A cysteine lying on a short strand, with an arginine close by on either side, is the most distinctive residue of this site, which also takes in neighbouring helices and loops. The target is a helix-turn-helix transcriptional regulator from Hydrogenophaga, possibly just one domain of it, and the binder is an 84-residue minibinder.

Target sequence: MSTSYLEKFHLLPDETFVPVKVFPLMAGIAVSTAWRRAKLEPDFPKPVRLGQRCTRFRLGDIRRFLAEREARCGAS

Starting binder: MSNEEVVEEVVRRLKKSIEAAEDVFFDYIIERARRAGVSREMQILFVIAGSETIERAARAKSKKEQRRILREFLKEFDEIIASQ

A model of the two together, with the target as the first chain:
């Protein structure tokens, strides 16, 4: 594991596939809350299956979702 | 749970699936990092790096090599969180 990797999260491309637990960490919510909302909300990021029993999110999908929520809260 | 306990559990779970092994590994990493006061951004980066480590371990030719890969990650992880 490279320490430079750990300092460059903001530089990761949107095409990066991240483990599903990354989303609740980025959003600051409990894992159970994230999964409940994923079932209830049509705009919630959709995970991608990368093979047998290997599920990920596209980092760009998480970023877009969070940015949309910030825009709603900032609208006047 | 200790580094050696999580290594053995990850190796055991890799017989089932990558997702099963990641479940215990990520919970361990996140809890250790949280207790050490590590930022949420760093927790995310540890989970991403941990995922890559689990995938490498899944491709290893032996359980001895799986343990070596996991122990190397946890050694660096311990050094980083100690420096926070």
């Amino acid at each position: 594991m490279s320490t430079s990797y750990l300092e460059k999260f903001h530089l990761l491309p949107d095409e990066t596939f991240v483990p599903v637990k990354v989303f609740p960490l980025m959003a600051g919510i409990a894992v159970s809350t994230a999964w409940r909302r994923a079932k209830l909300e049509p705009d919630f990021p959709k995970p991608v299956r990368l093979g047998q029993r290997c599920t990920r999110f596209r980092l760009g999908d998480i970023r877009r979702f969070l940015a949309e929520r910030e825009a709603r809260c900032g609208a006047s | 749970m200790s580094n050696e306990e999580v290594v053995e559990e990850v190796v055991r779970r890799l017989k089932k699936s990558i997702e099963a092994a990641e479940d215990v590994f990520f919970d361990y990493i996140i809890e250790r990092a949280r207790r050490a006061g590590v930022s949420r951004e760093m927790q995310i980066l540890f989970v991403i790096a941990g995922s890559e480590t689990i995938e490498r371990a899944a491709r290893a030719k032996s359980k001895k090599e799986q343990r070596r890969i996991l122990r190397e990650f946890l050694k660096e992880f311990d050094e980083i969180i100690a420096s926070q």

All structures and effects on binding are predictions, not measurements, and may be mistaken. The starting binder cannot be placed on the target with confidence. Every mutation is made in the binder, and each variant is compared with the parent sequence, the best design up to that point.

## Variant 1

E to D at position 19, with E to A at position 55, gives a predicted gain and becomes the parent sequence. The binder now has a defined pose. Its D19, in helix 2, lies against the target's C54 and T55, hydrogen bonding to T55 and, backbone to backbone, to R53. Binder A55 in helix 3 makes no lasting contact, so the short aspartate is the likelier cause, though it is not tested alone.

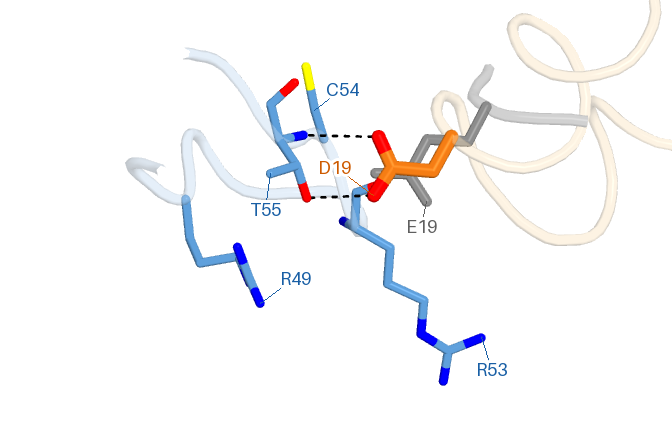
E to D at position 19 beside target R53, C54 and T55, with the old side chain gray, the new one orange and target residues blue. In every panel, a dashed line is a polar contact in that particular model; the discussion ignores those that don't recur across predictions.

## Variant 2

F to H at position 26 and V to A at position 47 leave predicted binding about level, and the parent sequence stays. Histidine rests on target P19 and K21 as phenylalanine did. Alanine only grazes target P19 and V22, where valine sat against the proline. Two contacts are lost elsewhere and one is gained, but the smaller side chains appear tolerable.

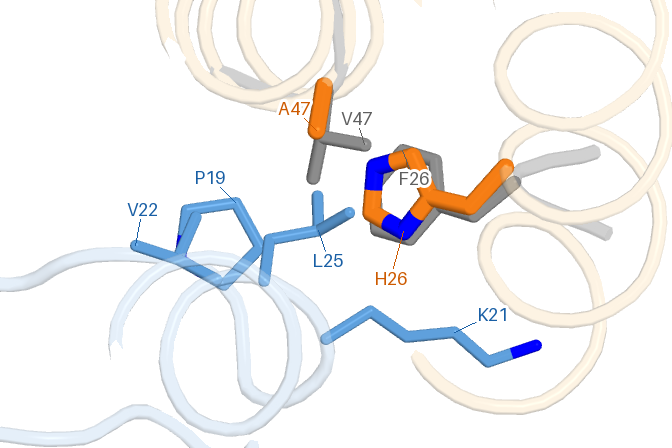
F to H at position 26 and V to A at position 47, near target P19, K21 and V22.

## Variant 3

A to N at position 49 brings a predicted gain and is carried forward. The alanine, in helix 3, hardly reached target Y5. Asparagine lies against both M1 and Y5 of the target and hydrogen bonds to the tyrosine. This lone mutation earns the credit, probably through its extra reach and polar amide.

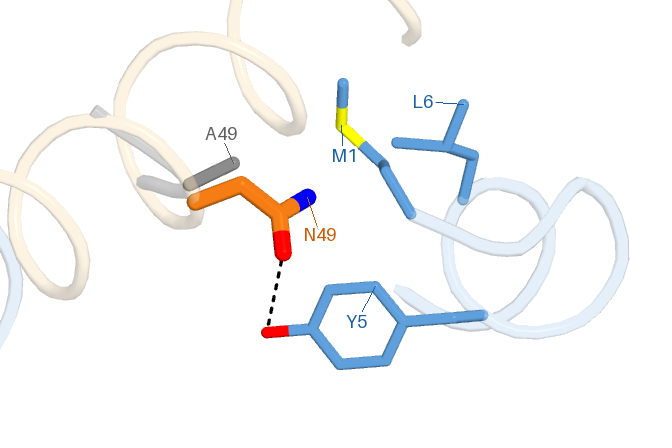
A to N at position 49, with target M1, Y5 and L6.

## Variant 4

K to N at position 16 and E to Q at position 22 cause a large predicted loss and are dropped. No reliable pose remains. Binder K16 only brushed target R53, whereas E22 formed a salt bridge with target R56. Removing that negative charge is a plausible cause, although the asparagine may contribute.

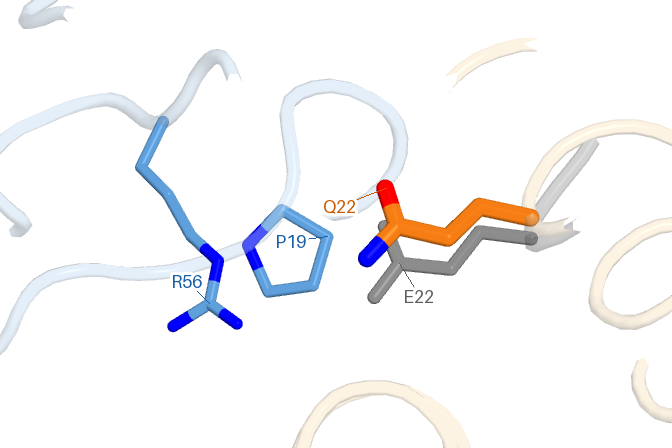
E to Q at position 22, with target P19 and R56.

## Variant 5

With R to T at position 40 and I to E at position 44, the result is a predicted loss, so neither is kept. Threonine retains the contact with target L25 but not with G28. Glutamate occupies the isoleucine's place among target F9, V22, L25 and M26, adding a hydrogen bond to the M26 backbone. That bond may not repay the cost of putting a charge in so hydrophobic a patch. Two binder contacts with target M1 also disappear.

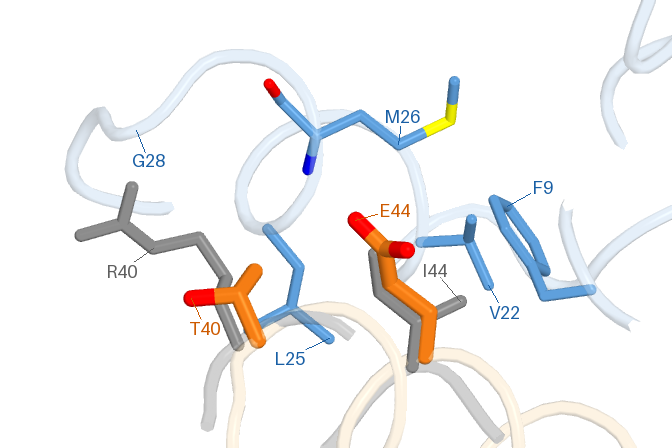
I to E at position 44 and R to T at position 40, with target F9, V22, L25, M26 and G28.

## Variant 6

I to R at position 44, paired with V to T at position 47, produces a large predicted loss and is discarded. The model can no longer place the binder confidently. Both original side chains met nonpolar target residues, I44 in the patch around F9 and V47 against P19 and V22. This patch seems to suit neither charge, though the threonine's polar hydroxyl may share the blame.

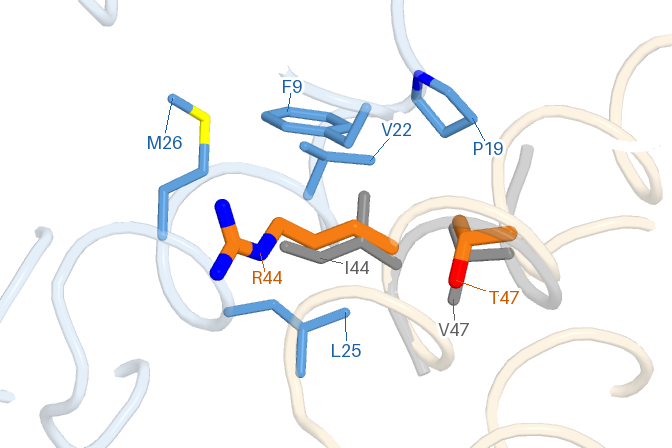
I to R at position 44 and V to T at position 47, with target F9, P19, V22, L25 and M26.

## Variant 7

A predicted loss follows E to F at position 22 and I to T at position 30, leaving the parent sequence in place. Phenylalanine exchanges the salt bridge with target R56 for contact with P19, and threonine scarcely reaches target L25, on which isoleucine rested. Binder S51 picks up a hydrogen bond to R56, but binder I18 and D19 lose contacts along the strand. Again, removing the acid at 22 accompanies a setback.

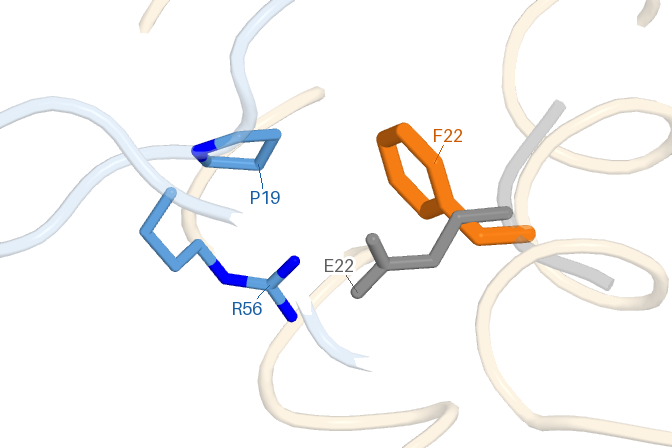
E to F at position 22, beside target P19 and R56.

## Variant 8

D to E at position 23 and F to D at position 73 register a predicted loss and are set aside. The salt bridge from binder 23 to target K21 goes, as does the contact between F73, in helix 4, and target M1. Aspartate is a poor partner for methionine's nonpolar side chain, but either lost contact could matter.

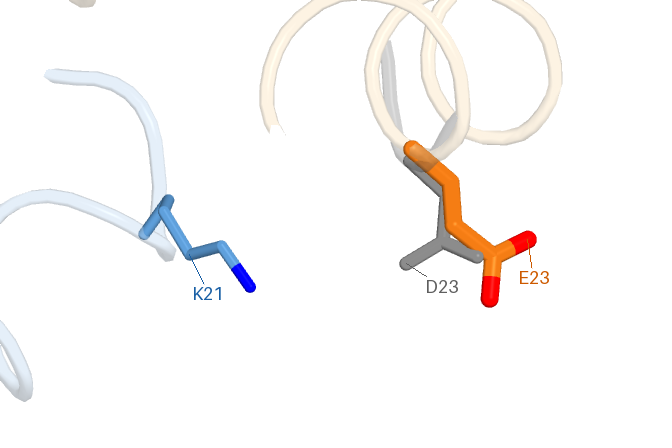
D to E at position 23, near target K21.

## Variant 9

F to D at position 26 and E to Y at position 52 yield a predicted gain, making this the parent sequence. The contacts explain little: aspartate has less contact with target P19 and K21 than phenylalanine had, and position 52 holds no steady contact before or after. Binder D23 does acquire a backbone hydrogen bond to K21, and extra negative charge near that lysine may help.

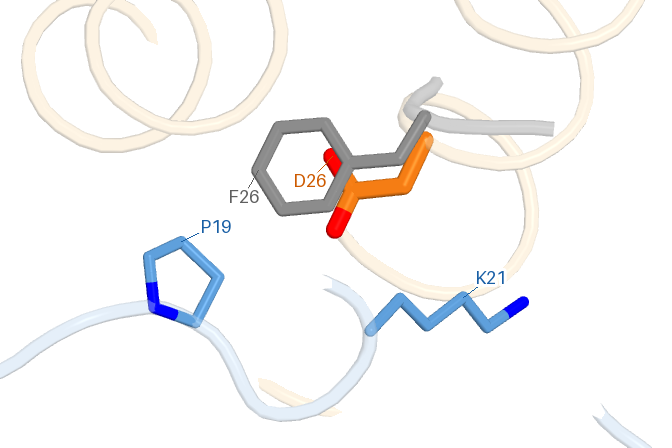
F to D at position 26, with target P19 and K21.

## Variant 10

I to H at position 18 and D to N at position 23 lead to a large predicted loss and go no further. Histidine keeps the isoleucine's contact with target C54 and adds R53. Asparagine offers target K21 just a hydrogen bond, where aspartate made both a salt bridge and a backbone bond. Binder F46 and F73 also leave target M1. The lost charge and the polar ring beside the cysteine are both suspects.

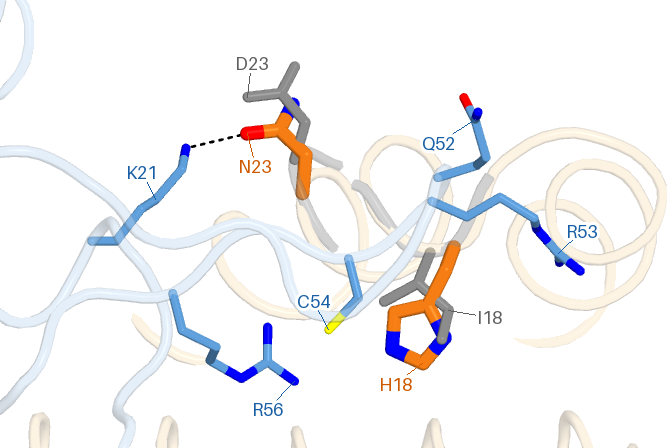
I to H at position 18 and D to N at position 23, with target K21, R53 and C54.

## Variant 11

For E to D at position 22 with S to G at position 51, there is a predicted gain, and both are retained. Aspartate preserves the salt bridge to target R56 on a shorter side chain. Glycine makes only glancing contact with target P19 and R56, where serine sat against P19, and binder I44 loses target V22. The smaller residues may fit more comfortably, but the contacts show no clear reason.

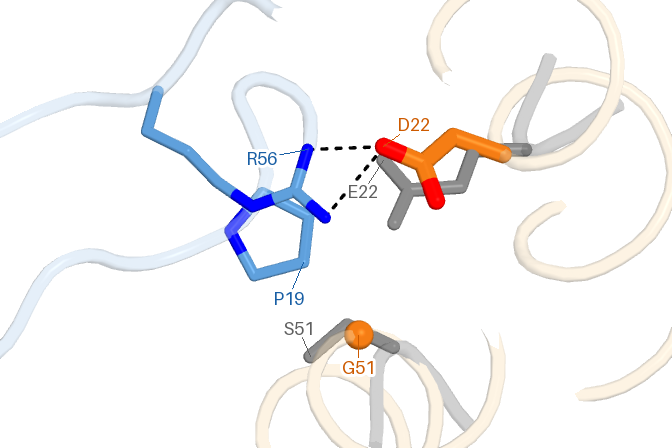
E to D at position 22 and S to G at position 51, with target P19 and R56.

## Variant 12

A to E at position 55 makes no appreciable difference to predicted binding and is not adopted. Glutamate forms a salt bridge with target R56, where alanine had no steady partner. Binder D22 already pairs with that arginine, so a second acid may add little. This reversal also supports D19 as the useful mutation in variant 1.

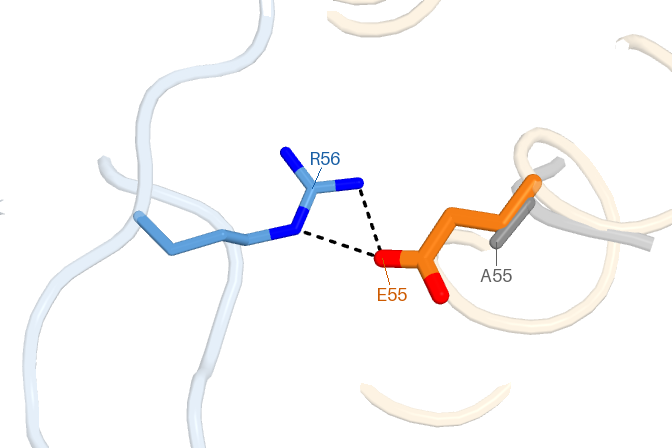
A to E at position 55, beside target R56.

## Variant 13

K to L at position 15 and I to K at position 18 result in a predicted loss, so the parent sequence stands. Leucine gives up a faint contact with target R53. The lysine at 18 still touches target C54 but lacks the isoleucine's backbone hydrogen bond with R53. A positive side chain is probably unwelcome so close to target R53 and R56.

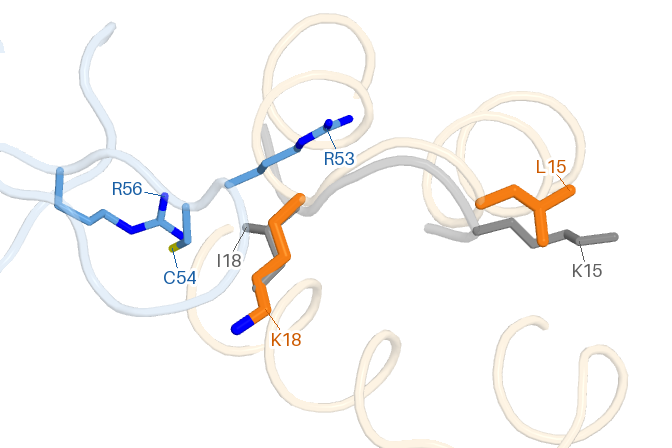
I to K at position 18 and K to L at position 15, with target R53, C54 and R56.

## Variant 14

D to F at position 19 and V to R at position 47 bring a large predicted loss and are rejected. The pose becomes uncertain. Phenylalanine has no side-chain group to replace the aspartate's hydrogen bonding to target T55, and arginine puts a long, charged side chain where valine met target P19, V22 and L25. Either could be enough.

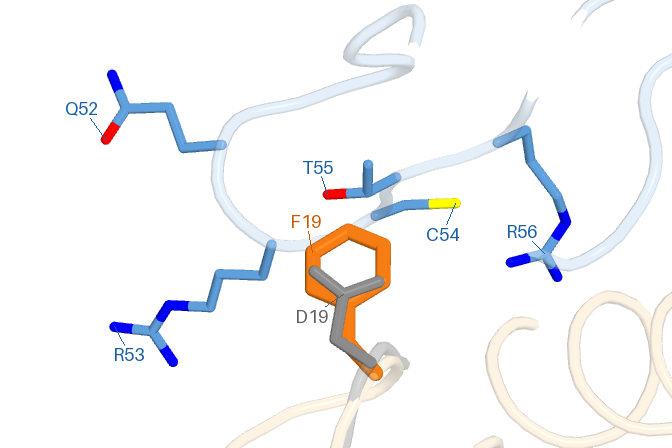
D to F at position 19, with the variant laid onto the earlier design's pose beside target R53, C54 and T55.

## Variant 15

Predicted binding is essentially unchanged by D to N at position 27 and I to W at position 80, and neither is kept. The salt bridge from binder 27 to target K21 becomes a hydrogen bond, perhaps tolerated because binder D23 supplies another acid. Neither isoleucine nor tryptophan at 80 holds a steady contact here.

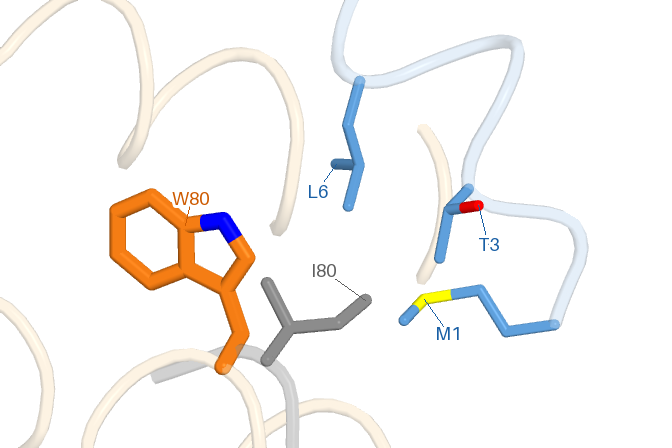
I to W at position 80, with target M1, T3 and L6.

## Variant 16

I to Y at position 18 and D to G at position 19 incur a large predicted loss and are abandoned. No dependable pose is found. Both parent residues touched target C54 and made backbone bonds with R53. Glycine removes the side chain that engaged target T55 and may loosen the start of helix 2, while tyrosine may crowd the strand.

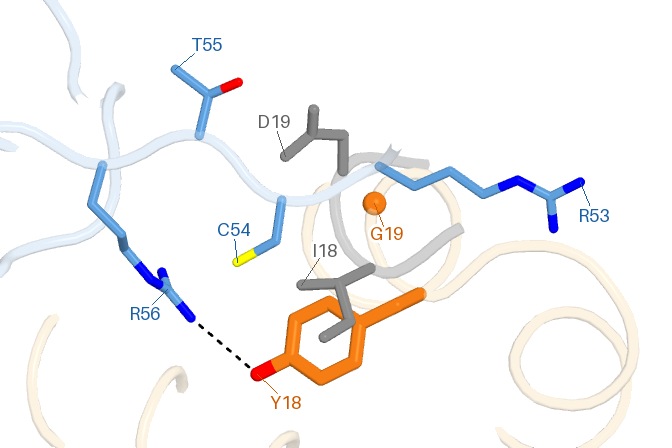
I to Y at position 18 and D to G at position 19, with target R53, C54 and T55.

## Variant 17

R to D at position 40 and E to M at position 41 show a predicted loss and are not retained. Aspartate loses the arginine's contacts with target L25 and G28; as with threonine earlier, it may simply be too short. Methionine still touches target F9 but cannot make the glutamate's hydrogen bond to its backbone. Binder K16 also loses its backbone bond to target R53.

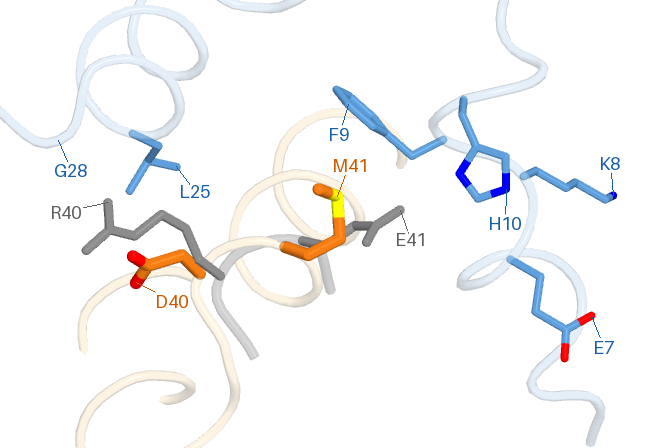
E to M at position 41 and R to D at position 40, with target F9, L25 and G28.

## Variant 18

K to R at position 16 and L to M at position 45 give a predicted gain and enter the parent sequence. Arginine keeps the backbone hydrogen bond to target R53. Leucine touched only target F9, whereas the longer, more flexible methionine reaches Y5, L6, F9 and L12. Binder E41 trades its packing against F9 for a hydrogen bond to target H10. The wider hydrophobic contact is the likelier explanation, though the mutations are not separated.

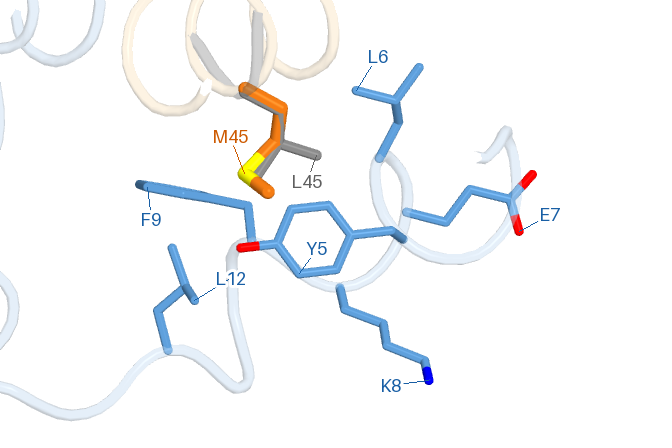
L to M at position 45, with target Y5, L6, F9 and L12.

## Variant 19

D to E at position 23 and A to E at position 55 leave the prediction much as it was, and the parent sequence is unchanged. Binder E23 keeps the salt bridge to target K21 this time, though not the backbone bond, and E55 again pairs with target R56. Glutamate thus seems acceptable at 23, which hints that losing binder F73 mattered in variant 8.

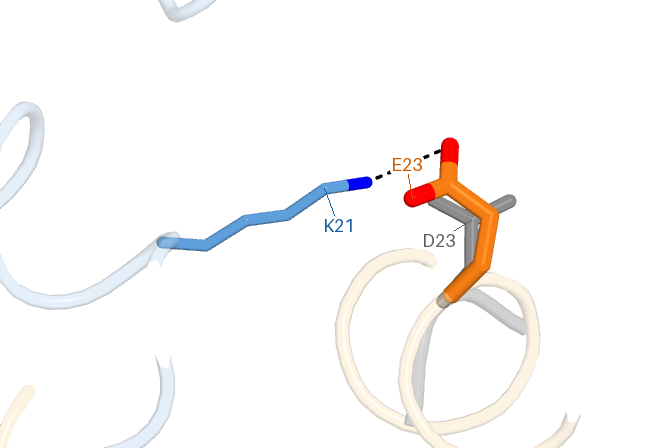
D to E at position 23, beside target K21.

## What the target wants from a binder

The best design overall is variant 18, with a confident modelled interface and a large predicted gain over the start.

Final binder: MSNEEVVEEVVRRLKRSIDAADDVFDDYIIERARRAGVSREMQIMFVINGGYTIARAARAKSKKEQRRILREFLKEFDEIIASQ

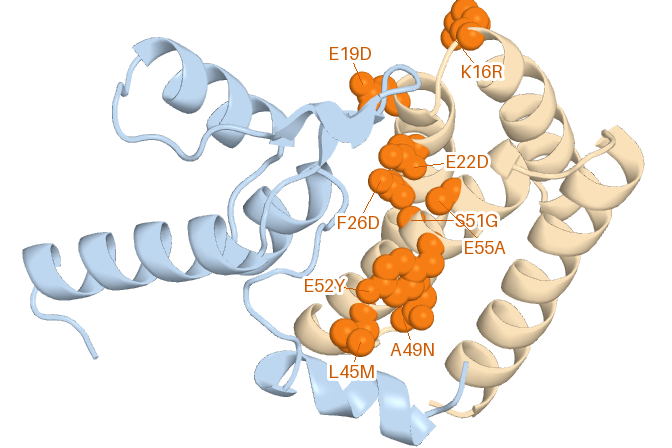
The whole final complex, with the target pale blue, the binder pale orange and side chains that differ from the start as orange spheres.

Along the target's strand, the predictions favor a short hydrogen-bonding aspartate at binder position 19, facing T55, and an isoleucine at 18, against C54. They also favor acids at 22 and 23, opposite target R56 and K21. Further salt bridges to those same residues, from binder 55 or 27, appear to matter little.

On helix 3, they favor nonpolar side chains over the target's hydrophobic surface: I44 against target F9, L25 and M26, M45 against Y5, L6, F9 and L12, and a small residue such as V47 against P19 and V22. Around these, the preferred binder residues are N49 beside target M1 and Y5, a long R40 reaching L25, a polar E41 at H10 and an aromatic F73 on M1.

The modelled results argue against charge at binder 44 or 47, neutral residues at 22 or 23, and replacing I18 or D19 with bulky, basic or very flexible residues. Most of these mutations were made in pairs, so their individual effects remain inferences.